The target is the domain sequence shown below, from a Desulfosporosinus protein containing an RNA polymerase sigma-70 region 4 domain. Its binding site is mostly helical, mixes hydrophobic and charged side chains, and takes in the N-terminus and a connecting loop.

Target sequence: MYDNNKIINAMEKCLNNSERTIFKARHGIESVPMTLEQLCSHFNISRDVLKSIESKVLRYLEQEEN

Starting antibody Fv: VH: QVQLVQSGAEVKKPGSSVKVSCKASGGIFRRLDISWVRQAPGQGLEWMGWIDIVFGRINYAQKFQGRVIITADESSNTAYMELNSLKSEDTAVYYCAKLQDFTPYDPDSNLDGLIDIWGQGTMVTVSS VL: DIVLTQTPLSLPVSLGDQASISCRSSQSLVDSDGNNLLHWYLQKPGQSPKLLIYKASNRASGVPDRFSGSGSGTDFTLKISRVEAEDLGVYFCSQSLDYPISTFGAGTKLELK

Predicted starting complex, target first:
Amino acid sequence: MYDNNKIINAMEKCLNNSERTIFKARHGIESVPMTLEQLCSHFNISRDVLKSIESKVLRYLEQEEN
Amino acid sequence: QVQLVQSGAEVKKPGSSVKVSCKASGGIFRRLDISWVRQAPGQGLEWMGWIDIVFGRINYAQKFQGRVIITADESSNTAYMELNSLKSEDTAVYYCAKLQDFTPYDPDSNLDGLIDIWGQGTMVTVSS
Amino acid sequence: DIVLTQTPLSLPVSLGDQASISCRSSQSLVDSDGNNLLHWYLQKPGQSPKLLIYKASNRASGVPDRFSGSGSGTDFTLKISRVEAEDLGVYFCSQSLDYPISTFGAGTKLELK
């Protein structure tokens, strides 16, 4: 489990502005978290787009551990 | 292959609490998504909550909000579900269950919430 | 909340019969990628549930081809072409469209006449 400061730094470093907005809403950062279908409907994105965003953050976090 | 082994059966009095453990092996614990699901005797399955261990995200069913606490301990590869203020209607088998892996490096990996591995269940009996 | 309604709740059969179980959802289970997020589980007596069919029609690993799933949107069917003794138990449909929330049907008990 990564601490919140590392997660926030990762999204700031590896996501663009629109991706950060989606990631924050997904994970309840500064808001109430959305269910996956609420998120996809609200932002008009596919689940595959969300997978890409989550993957960028996780990849960054795993590289930082090395 | 992931395996989930739960703590043993418990007999509890009304008003008390129970904490069920779920030890994972055969995978990378941090990458697991764990749901907790219960089944009253002769009844169906009822989702209680979920934890995403990587991000520490937790969702509770509205019915259990305020009574259930879900946690994970990476040092022991164990997830926990604690249910407080027990009532007789909380008598059930409690399962931990693993969702199909979200693999961040595999574009075909799944965010579909499919439960694929279940623990053996923990019987909790609440009686006076 | 998504409600899943299974019919029948009890299905008495003879070995070798065809069996058919219905699951109806209160709303469409089609996700933003076009997938039907409806799954089927079998719970044999004294056991944990075990995955049979995922995304309406895909058999899980090791599941015999006598099991088939069909349907889309709100109406789904599980069929067993020739019931064997090992198929007896309770069948549940489940939805994952609201991930991380899971919802389950009430179950259909497949039992001998």
């Amino acid at each position: 489990m990564y601490d919140n400061n590392k997660i926030i730094n990762a999204m700031e470093k590896c996501l663009n502005n629109s991706e950060r907005t989606i990631f924050k809403a997904r994970h309840g950062i500064e808001s109430v978290p959305m269910t996956l279908e609420q998120l996809c409907s609200h932002f008009n994105i596919s689940r595959d787009v969300l997978k890409s965003i989550e993957s960028k953050v996780l990849r960054y976090l795993e590289q930082e551990e090395n | 292959q992931v395996q989930l082994v739960q703590s043993g059966a418990e007999v509890k009095k009304p008003g008390s609490s129970v904490k069920v453990s779920c030890k994972a092996s055969g995978g990378i614990f941090r990458r697991l998504d764990i749901s907790w699901v219960r089944q009253a005797p002769g009844q169906g399955l009822e989702w209680m909550g979920w934890i995403d261990i990587v991000f520490g995200r937790i969702n509770y069913a509205q019915k259990f909000q305020g009574r259930v606490i879900i946690t994970a301990d990476e040092s022991s590869n164990t997830a926990y579900m604690e249910l407080n203020s027990l009532k007789s209607e909380d008598t059930a088998v409690y399962y931990c269950a693993k969702l199909q892996d979200f693999t961040p490096y595999d574009p075909d990996s799944n965010l579909d919430g499919l439960i694929d591995i279940w623990g053996q269940g923990t019987m909790v009996t609440v009686s006076s | 909340d998504i409600v899943l309604t299974q019919t029948p709740l009890s299905l008495p059969v003879s070995l070798g019969d065809q069996a058919s179980i219905s699951c109806r959802s209160s709303q469409s289970l089609v996700d933003s990628d076009g997938n039907n997020l409806l799954h089927w589980y079998l719970q044999k007596p004294g056991q944990s549930p075990k995955l049979l069919i995922y995304k309406a029609s895909n058999r899980a690993s090791g599941v015999p081809d006598r099991f088939s799933g069909s349907g889309s949107g709100t109406d789904f069917t599980l069929k067993i072409s020739r019931v064997e003794a090992e198929d007896l138990g309770v069948y549940f449909c489940s939805q994952s469209l609201d991930y991380p929330i899971s919802t389950f049907g009430a179950g259909t008990k497949l039992e001998l006449k």

All structures and binding effects here were predicted by a model, and none was measured experimentally. Numbering is sequential along each chain. Binder residues are labelled VH or VL, and unlabelled residues belong to the target.

At the start, VH Phe55 lay against Ile7, Phe23, His27 and Leu58, while VH Val54 shared a backbone hydrogen bond with Tyr2. Salt bridges joined VH Arg30 to Glu65, VH Arg31 to Glu62 and VL Asp31 to Arg47. CDR-H3 ran along the helix from Lys51 to Glu62.

Round 1 put threonine in place of VH Val54 and aspartate in place of VH Asn110. Predicted affinity rose, and this became the current lead. The threonine kept the backbone bond and packing with Tyr2 but lost touch with Leu58, while the aspartate made no lasting contact. These contacts do not explain the gain.

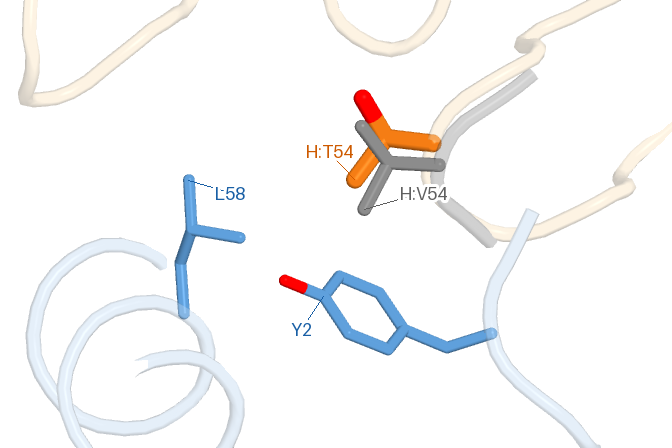
Threonine in place of VH Val54, with the old side chain gray, the new one orange, and target Tyr2 and Leu58 blue. Only one of the repeated predictions is pictured each time, with dashes for its possible hydrogen bonds; the description keeps to bonds found in a majority of the models.

Round 2 tried proline in place of VH Gly56 and tyrosine in place of VH Phe102, a pair computed to be unfavorable. The proline settled against Met1, but the tyrosine only grazed Arg26 and Glu54, where phenylalanine had rested on Lys51 and Glu54. VH Leu111 also left Leu50, so looser CDR-H3 packing may have contributed.

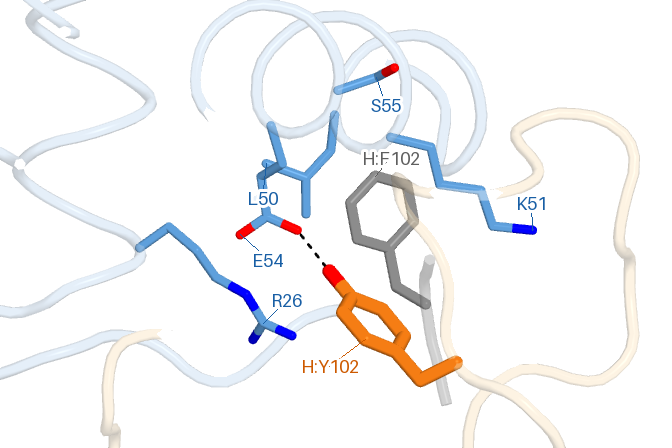
Tyrosine in place of VH Phe102, near target Arg26, Lys51 and Glu54.

With methionine in place of VH Tyr105 and lysine in place of VL Asp33, predicted affinity fell in round 3. The methionine met Arg59, and the lysine turned a like-charge approach to Asp48 into a salt bridge. However, VH Leu111 came away from Leu50 and Lys51, perhaps costing more than the ion pair returned.

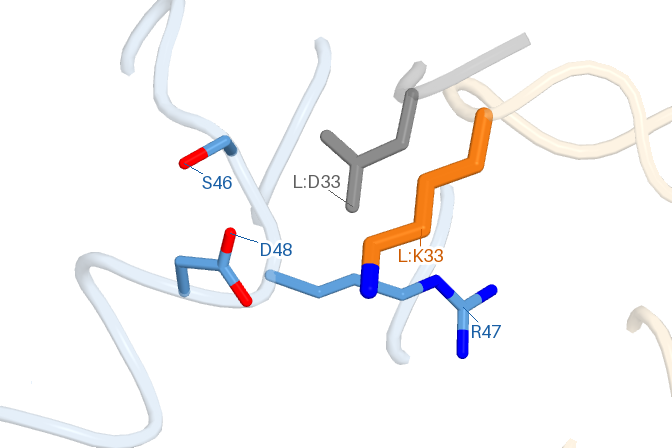
Lysine in place of VL Asp33, beside target Ser46, Arg47 and Asp48.

Round 4 placed prolines in place of VH Thr54 and VH Gly56, and predicted affinity fell. The backbone bond to Tyr2 survived, and the rings reached Leu58 and Met1. Yet the pose shifted, and CDR-H3 lost contacts with Arg47, Glu54 and Ser55. Proline restricts the backbone, so a stiffer CDR-H2 may have seated the Fv less well.

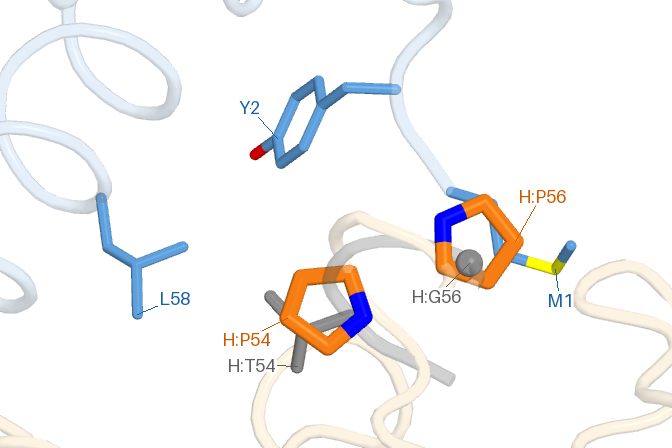
Prolines in place of VH Thr54 and VH Gly56, with target Met1, Tyr2 and Leu58.

In round 5, tryptophan in place of VH Leu111 and phenylalanine in place of VL Leu97 left predicted affinity about level, and neither was kept. The tryptophan preserved leucine's contacts and extended to Arg26, Leu36 and Glu54, while the phenylalanine's backbone bonded to Arg47. VH Asp52 now sat near Glu54, a repulsion that may have offset the added packing.

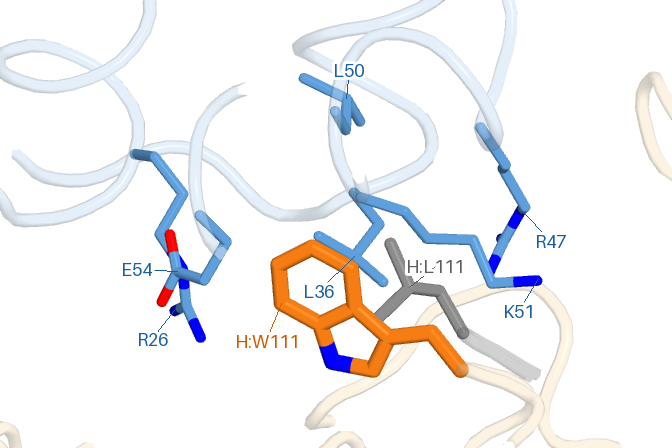
Tryptophan in place of VH Leu111, among target Arg26, Leu36, Leu50, Lys51 and Glu54.

Tyrosine in place of VH Arg57 and glutamine in place of VL Asp33 were computed to be unfavorable in round 6. Both removed a like-charge pairing, and the glutamine hydrogen-bonded to Asp48. The tyrosine stayed on His27 but lacked arginine's bond to the Arg26 backbone. VH Leu111 also lost its hold on Arg47, Leu50 and Lys51, which may have outweighed the electrostatic relief.

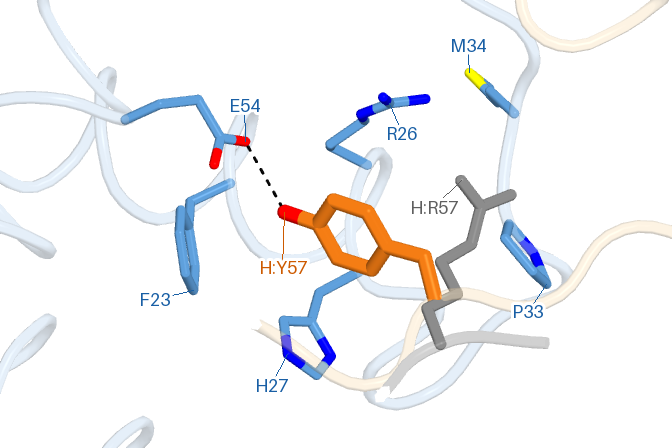
Tyrosine in place of VH Arg57, near target Arg26, His27 and Pro33.

Round 7 brought tyrosine in place of VH Arg30 and proline in place of VL Ser32, and predicted affinity fell. The tyrosine traded the Glu65 salt bridge and packing against Met1 and Tyr2 for a hydrogen bond to Glu62. The proline nestled against Cys40 and Ser46, while CDR-H3 contacts were reshuffled. Losing the arginine's interactions was one plausible cost.

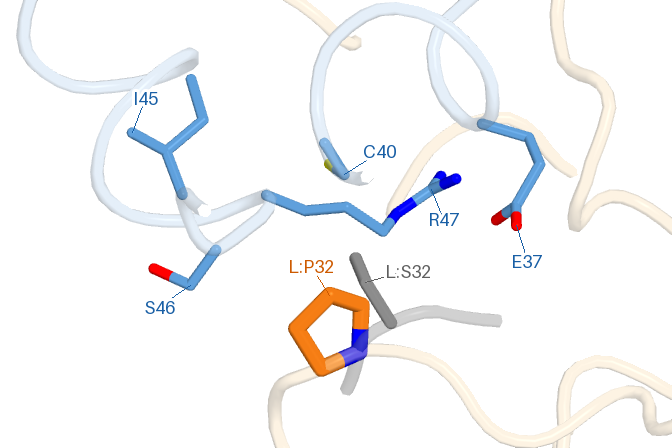
Proline in place of VL Ser32, by target Cys40, Ser46 and Arg47.

Round 8 combined threonine in place of VH Arg57 with glutamate in place of VL Asp98. The pair was computed to be favorable and joined the current lead. The threonine hydrogen-bonded to His27 and fitted against it and Pro33, without holding a positive charge beside Arg26. The glutamate only brushed Glu37, making the threonine the likelier contributor, though it was not tested alone. VH Leu111 lost its Arg47 and Leu50 contacts here too, so such losses were not decisive by themselves.

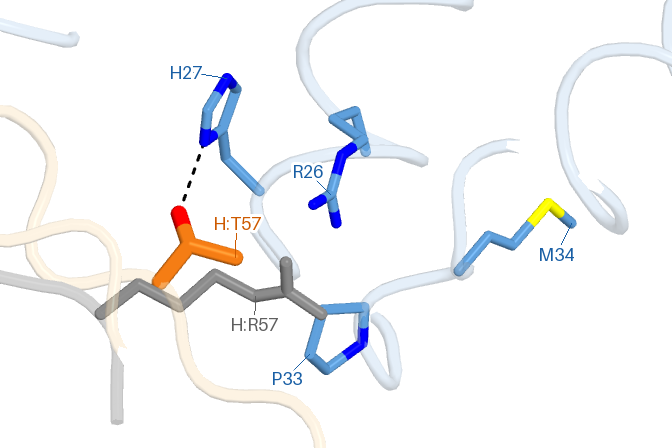
Threonine in place of VH Arg57, with target Arg26, His27, Pro33 and Met34.

When round 9 restored arginine in place of VH Thr57 and added glutamate in place of VL Pro100, predicted affinity fell. The glutamate formed a salt bridge with Arg26. The arginine bonded to the Met34 backbone, but gave up the His27 hydrogen bond and brought positive charge back beside Arg26. That was consistent with a preference for threonine here.

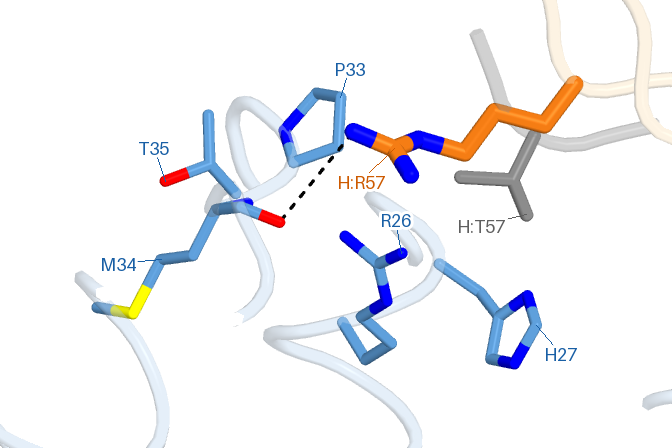
Arginine in place of VH Thr57, near target Arg26, His27, Pro33 and Met34.

Round 10 used valine in place of VH Phe55 and isoleucine in place of VH Thr57. Predicted affinity fell sharply. The complex could not be modelled reliably, so the new contacts were unknown. Valine was probably too small to cover Ile7, Phe23, His27 and Val57 as the ring had, and isoleucine lacked a hydroxyl for His27. Either loss could have mattered.

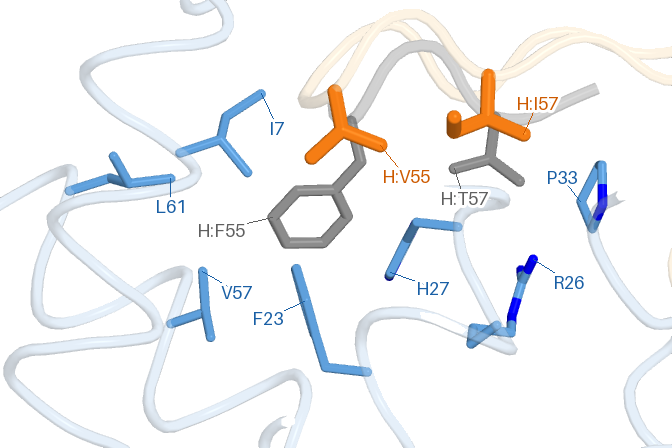
Valine in place of VH Phe55 and isoleucine in place of VH Thr57, with target Ile7, Phe23, His27 and Val57.

Leucine in place of VH Arg30 and threonine in place of VL Ser32 came in round 11, and were computed to be unfavorable. The leucine still lay against Met1 and Tyr2 but could not pair with Glu65, while the threonine gained a bond to the Arg47 backbone. Together with round 7, this suggested that the arginine's charge mattered beyond its packing.

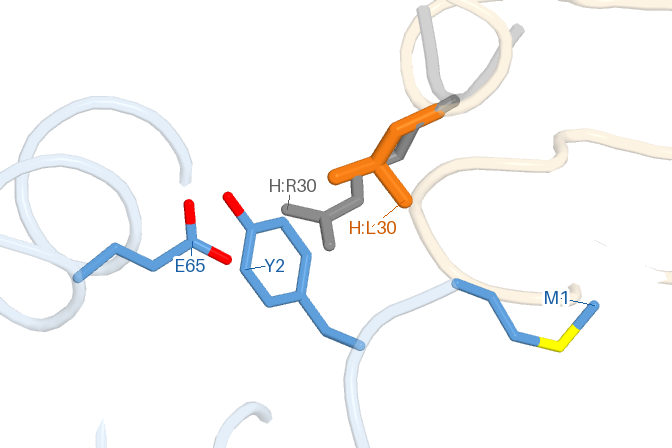
Leucine in place of VH Arg30, beside target Met1, Tyr2 and Glu65.

Round 12 had glycine in place of VH Tyr105 and glutamate in place of VL Leu37, and predicted affinity fell. The glutamate made a salt bridge with Arg47, but glycine could not reproduce the tyrosine's contact with Leu58, and VH Pro104 left that residue too. Uncovering a hydrophobic side chain may have cost more than the bridge supplied.

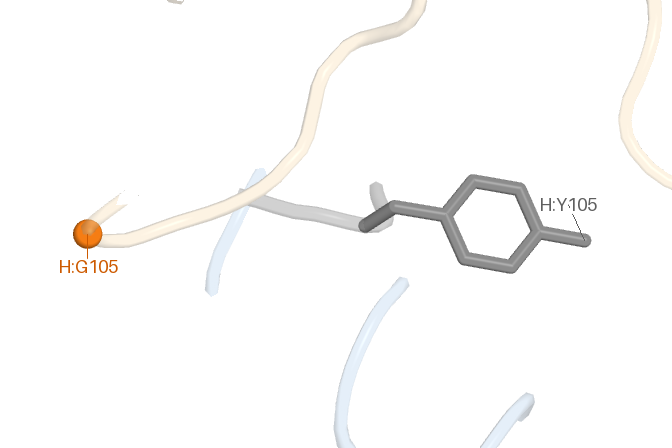
Glycine in place of VH Tyr105, with the old binder laid onto the new pose and no target residue near enough to draw.

Round 13, with asparagine in place of VL Glu98 and tryptophan in place of VL Pro100, was computed to be unfavorable. The asparagine only skimmed the target. Where proline had touched Thr35, the tryptophan also spread over Arg26, Leu36, Leu39 and Leu50, and VH Asp52 gained a salt bridge with Arg26. These richer contacts left the result unexplained.

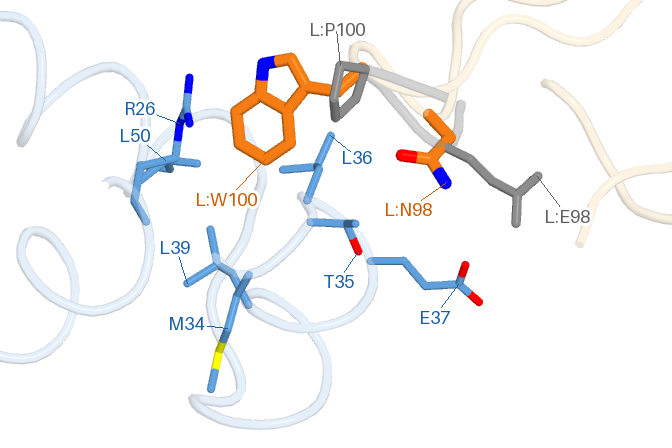
Tryptophan in place of VL Pro100 and asparagine in place of VL Glu98, with target Arg26, Thr35, Leu36 and Glu37.

With phenylalanine in place of VH Thr54 and tyrosine in place of VH Pro104, round 14 saw predicted affinity fall steeply. The phenylalanine kept the Tyr2 interactions and reached Leu58 and Leu61, while the tyrosine held Ser55 and Leu58 but lost Glu54. Such modest differences hardly explain the drop, though two bulky rings near Leu58 may have strained the fit.

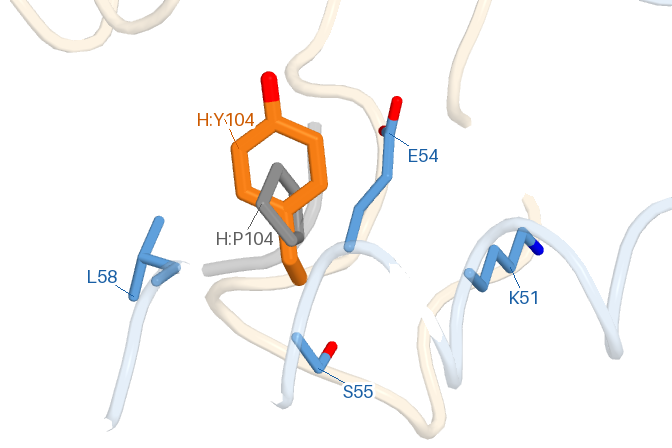
Tyrosine in place of VH Pro104, along target Lys51, Glu54, Ser55 and Leu58.

Round 15 tried alanine in place of VH Ile53 and glycine in place of VH Pro104. Predicted affinity hardly moved, and the current lead stood. The alanine grazed Met1 as isoleucine had, and the glycine only skirted the helix on which proline had rested. The proline's packing therefore seemed dispensable.

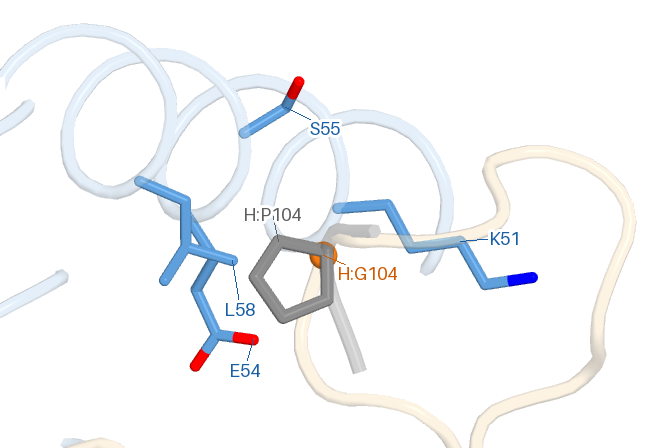
Glycine in place of VH Pro104, near target Lys51, Glu54, Ser55 and Leu58.

In round 16, with serine in place of VL Asn36 and aspartate in place of VL Pro100, predicted affinity rose, and both entered the current lead. Neither the asparagine nor the serine engaged the target steadily. The aspartate exchanged proline's Thr35 contact for a salt bridge with Arg26 and a hydrogen bond to the Leu36 backbone, lying against both residues. It probably drove the gain, since a short carboxylate can suit both partners, but an indirect effect of the serine remained possible.

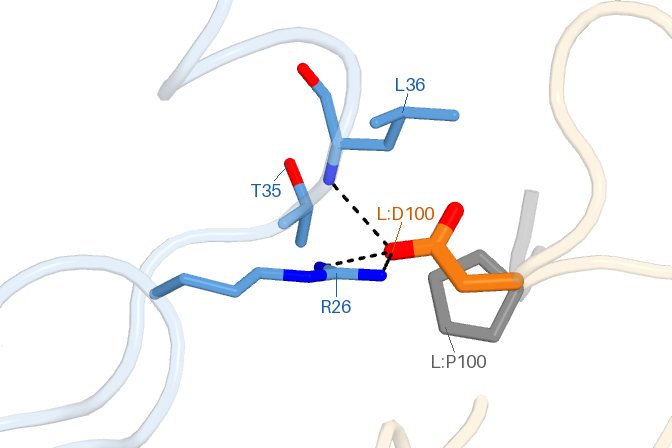
Aspartate in place of VL Pro100, with target Arg26, Thr35 and Leu36.

Round 17 paired tyrosine in place of VH Phe102 with threonine in place of VL Ser32. Predicted affinity was essentially unchanged, and neither mutation was kept. The threonine hydrogen-bonded to Asp48 just as serine had, while the tyrosine lost the Lys51 contact. This hinted that the tyrosine alone might not explain round 2, although the background differed.

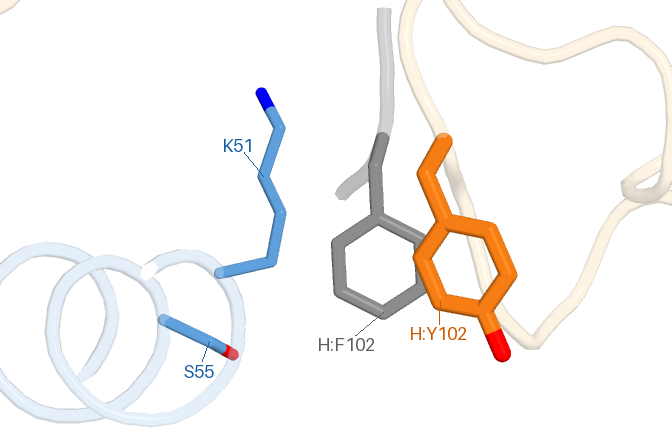
Tyrosine in place of VH Phe102, beside target Lys51 and Ser55.

The best design overall came from round 16, with predicted affinity far above the start. It carried VH Thr54, VH Thr57, VH Asp110, VL Ser36, VL Glu98 and VL Asp100, and its interface was modelled with confidence.

Final design: VH: QVQLVQSGAEVKKPGSSVKVSCKASGGIFRRLDISWVRQAPGQGLEWMGWIDITFGTINYAQKFQGRVIITADESSNTAYMELNSLKSEDTAVYYCAKLQDFTPYDPDSDLDGLIDIWGQGTMVTVSS VL: DIVLTQTPLSLPVSLGDQASISCRSSQSLVDSDGNSLLHWYLQKPGQSPKLLIYKASNRASGVPDRFSGSGSGTDFTLKISRVEAEDLGVYFCSQSLEYDISTFGAGTKLELK

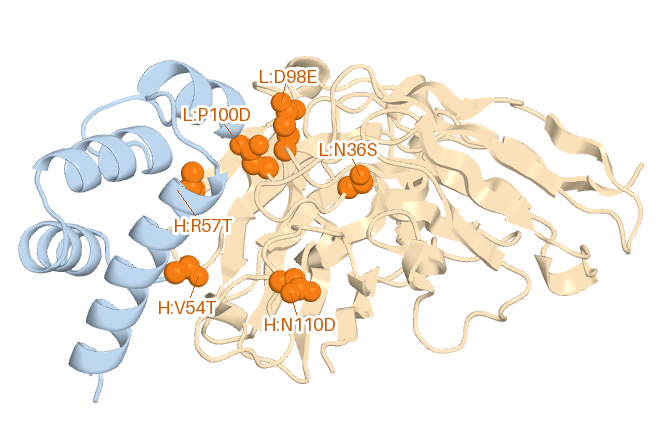
The final complex, with the target pale blue, the binder pale orange and side chains that differ from the start as orange spheres.

Because mutations came in pairs, the preferences at single positions are inferences. The predictions favored an aromatic ring at VH 55 for the patch around Ile7, Phe23 and Val57, and a small hydrogen-bonding threonine at VH 57 for His27. They also favored a compact residue at VH 54, its backbone paired with Tyr2, and arginine at VH 30 opposite Glu65. In VL, the favored choice was aspartate at position 100, facing Arg26 and the Leu36 backbone. Backbone bonds to Arg47 from both chains, and VL Tyr99 against Leu36 and Arg47, supported that side of the interface.

The predictions argued against positive charge beside Arg26, shrinking VH Phe55 while removing the hydroxyl of VH Thr57, and stripping the side chain from VH Tyr105. Paired prolines in CDR-H2 also fared poorly, as did large rings at VH 54 and VH 104 together. An extra salt bridge or broader packing often failed to raise predicted affinity, so each new contact was best weighed against what the rest of the interface gave up.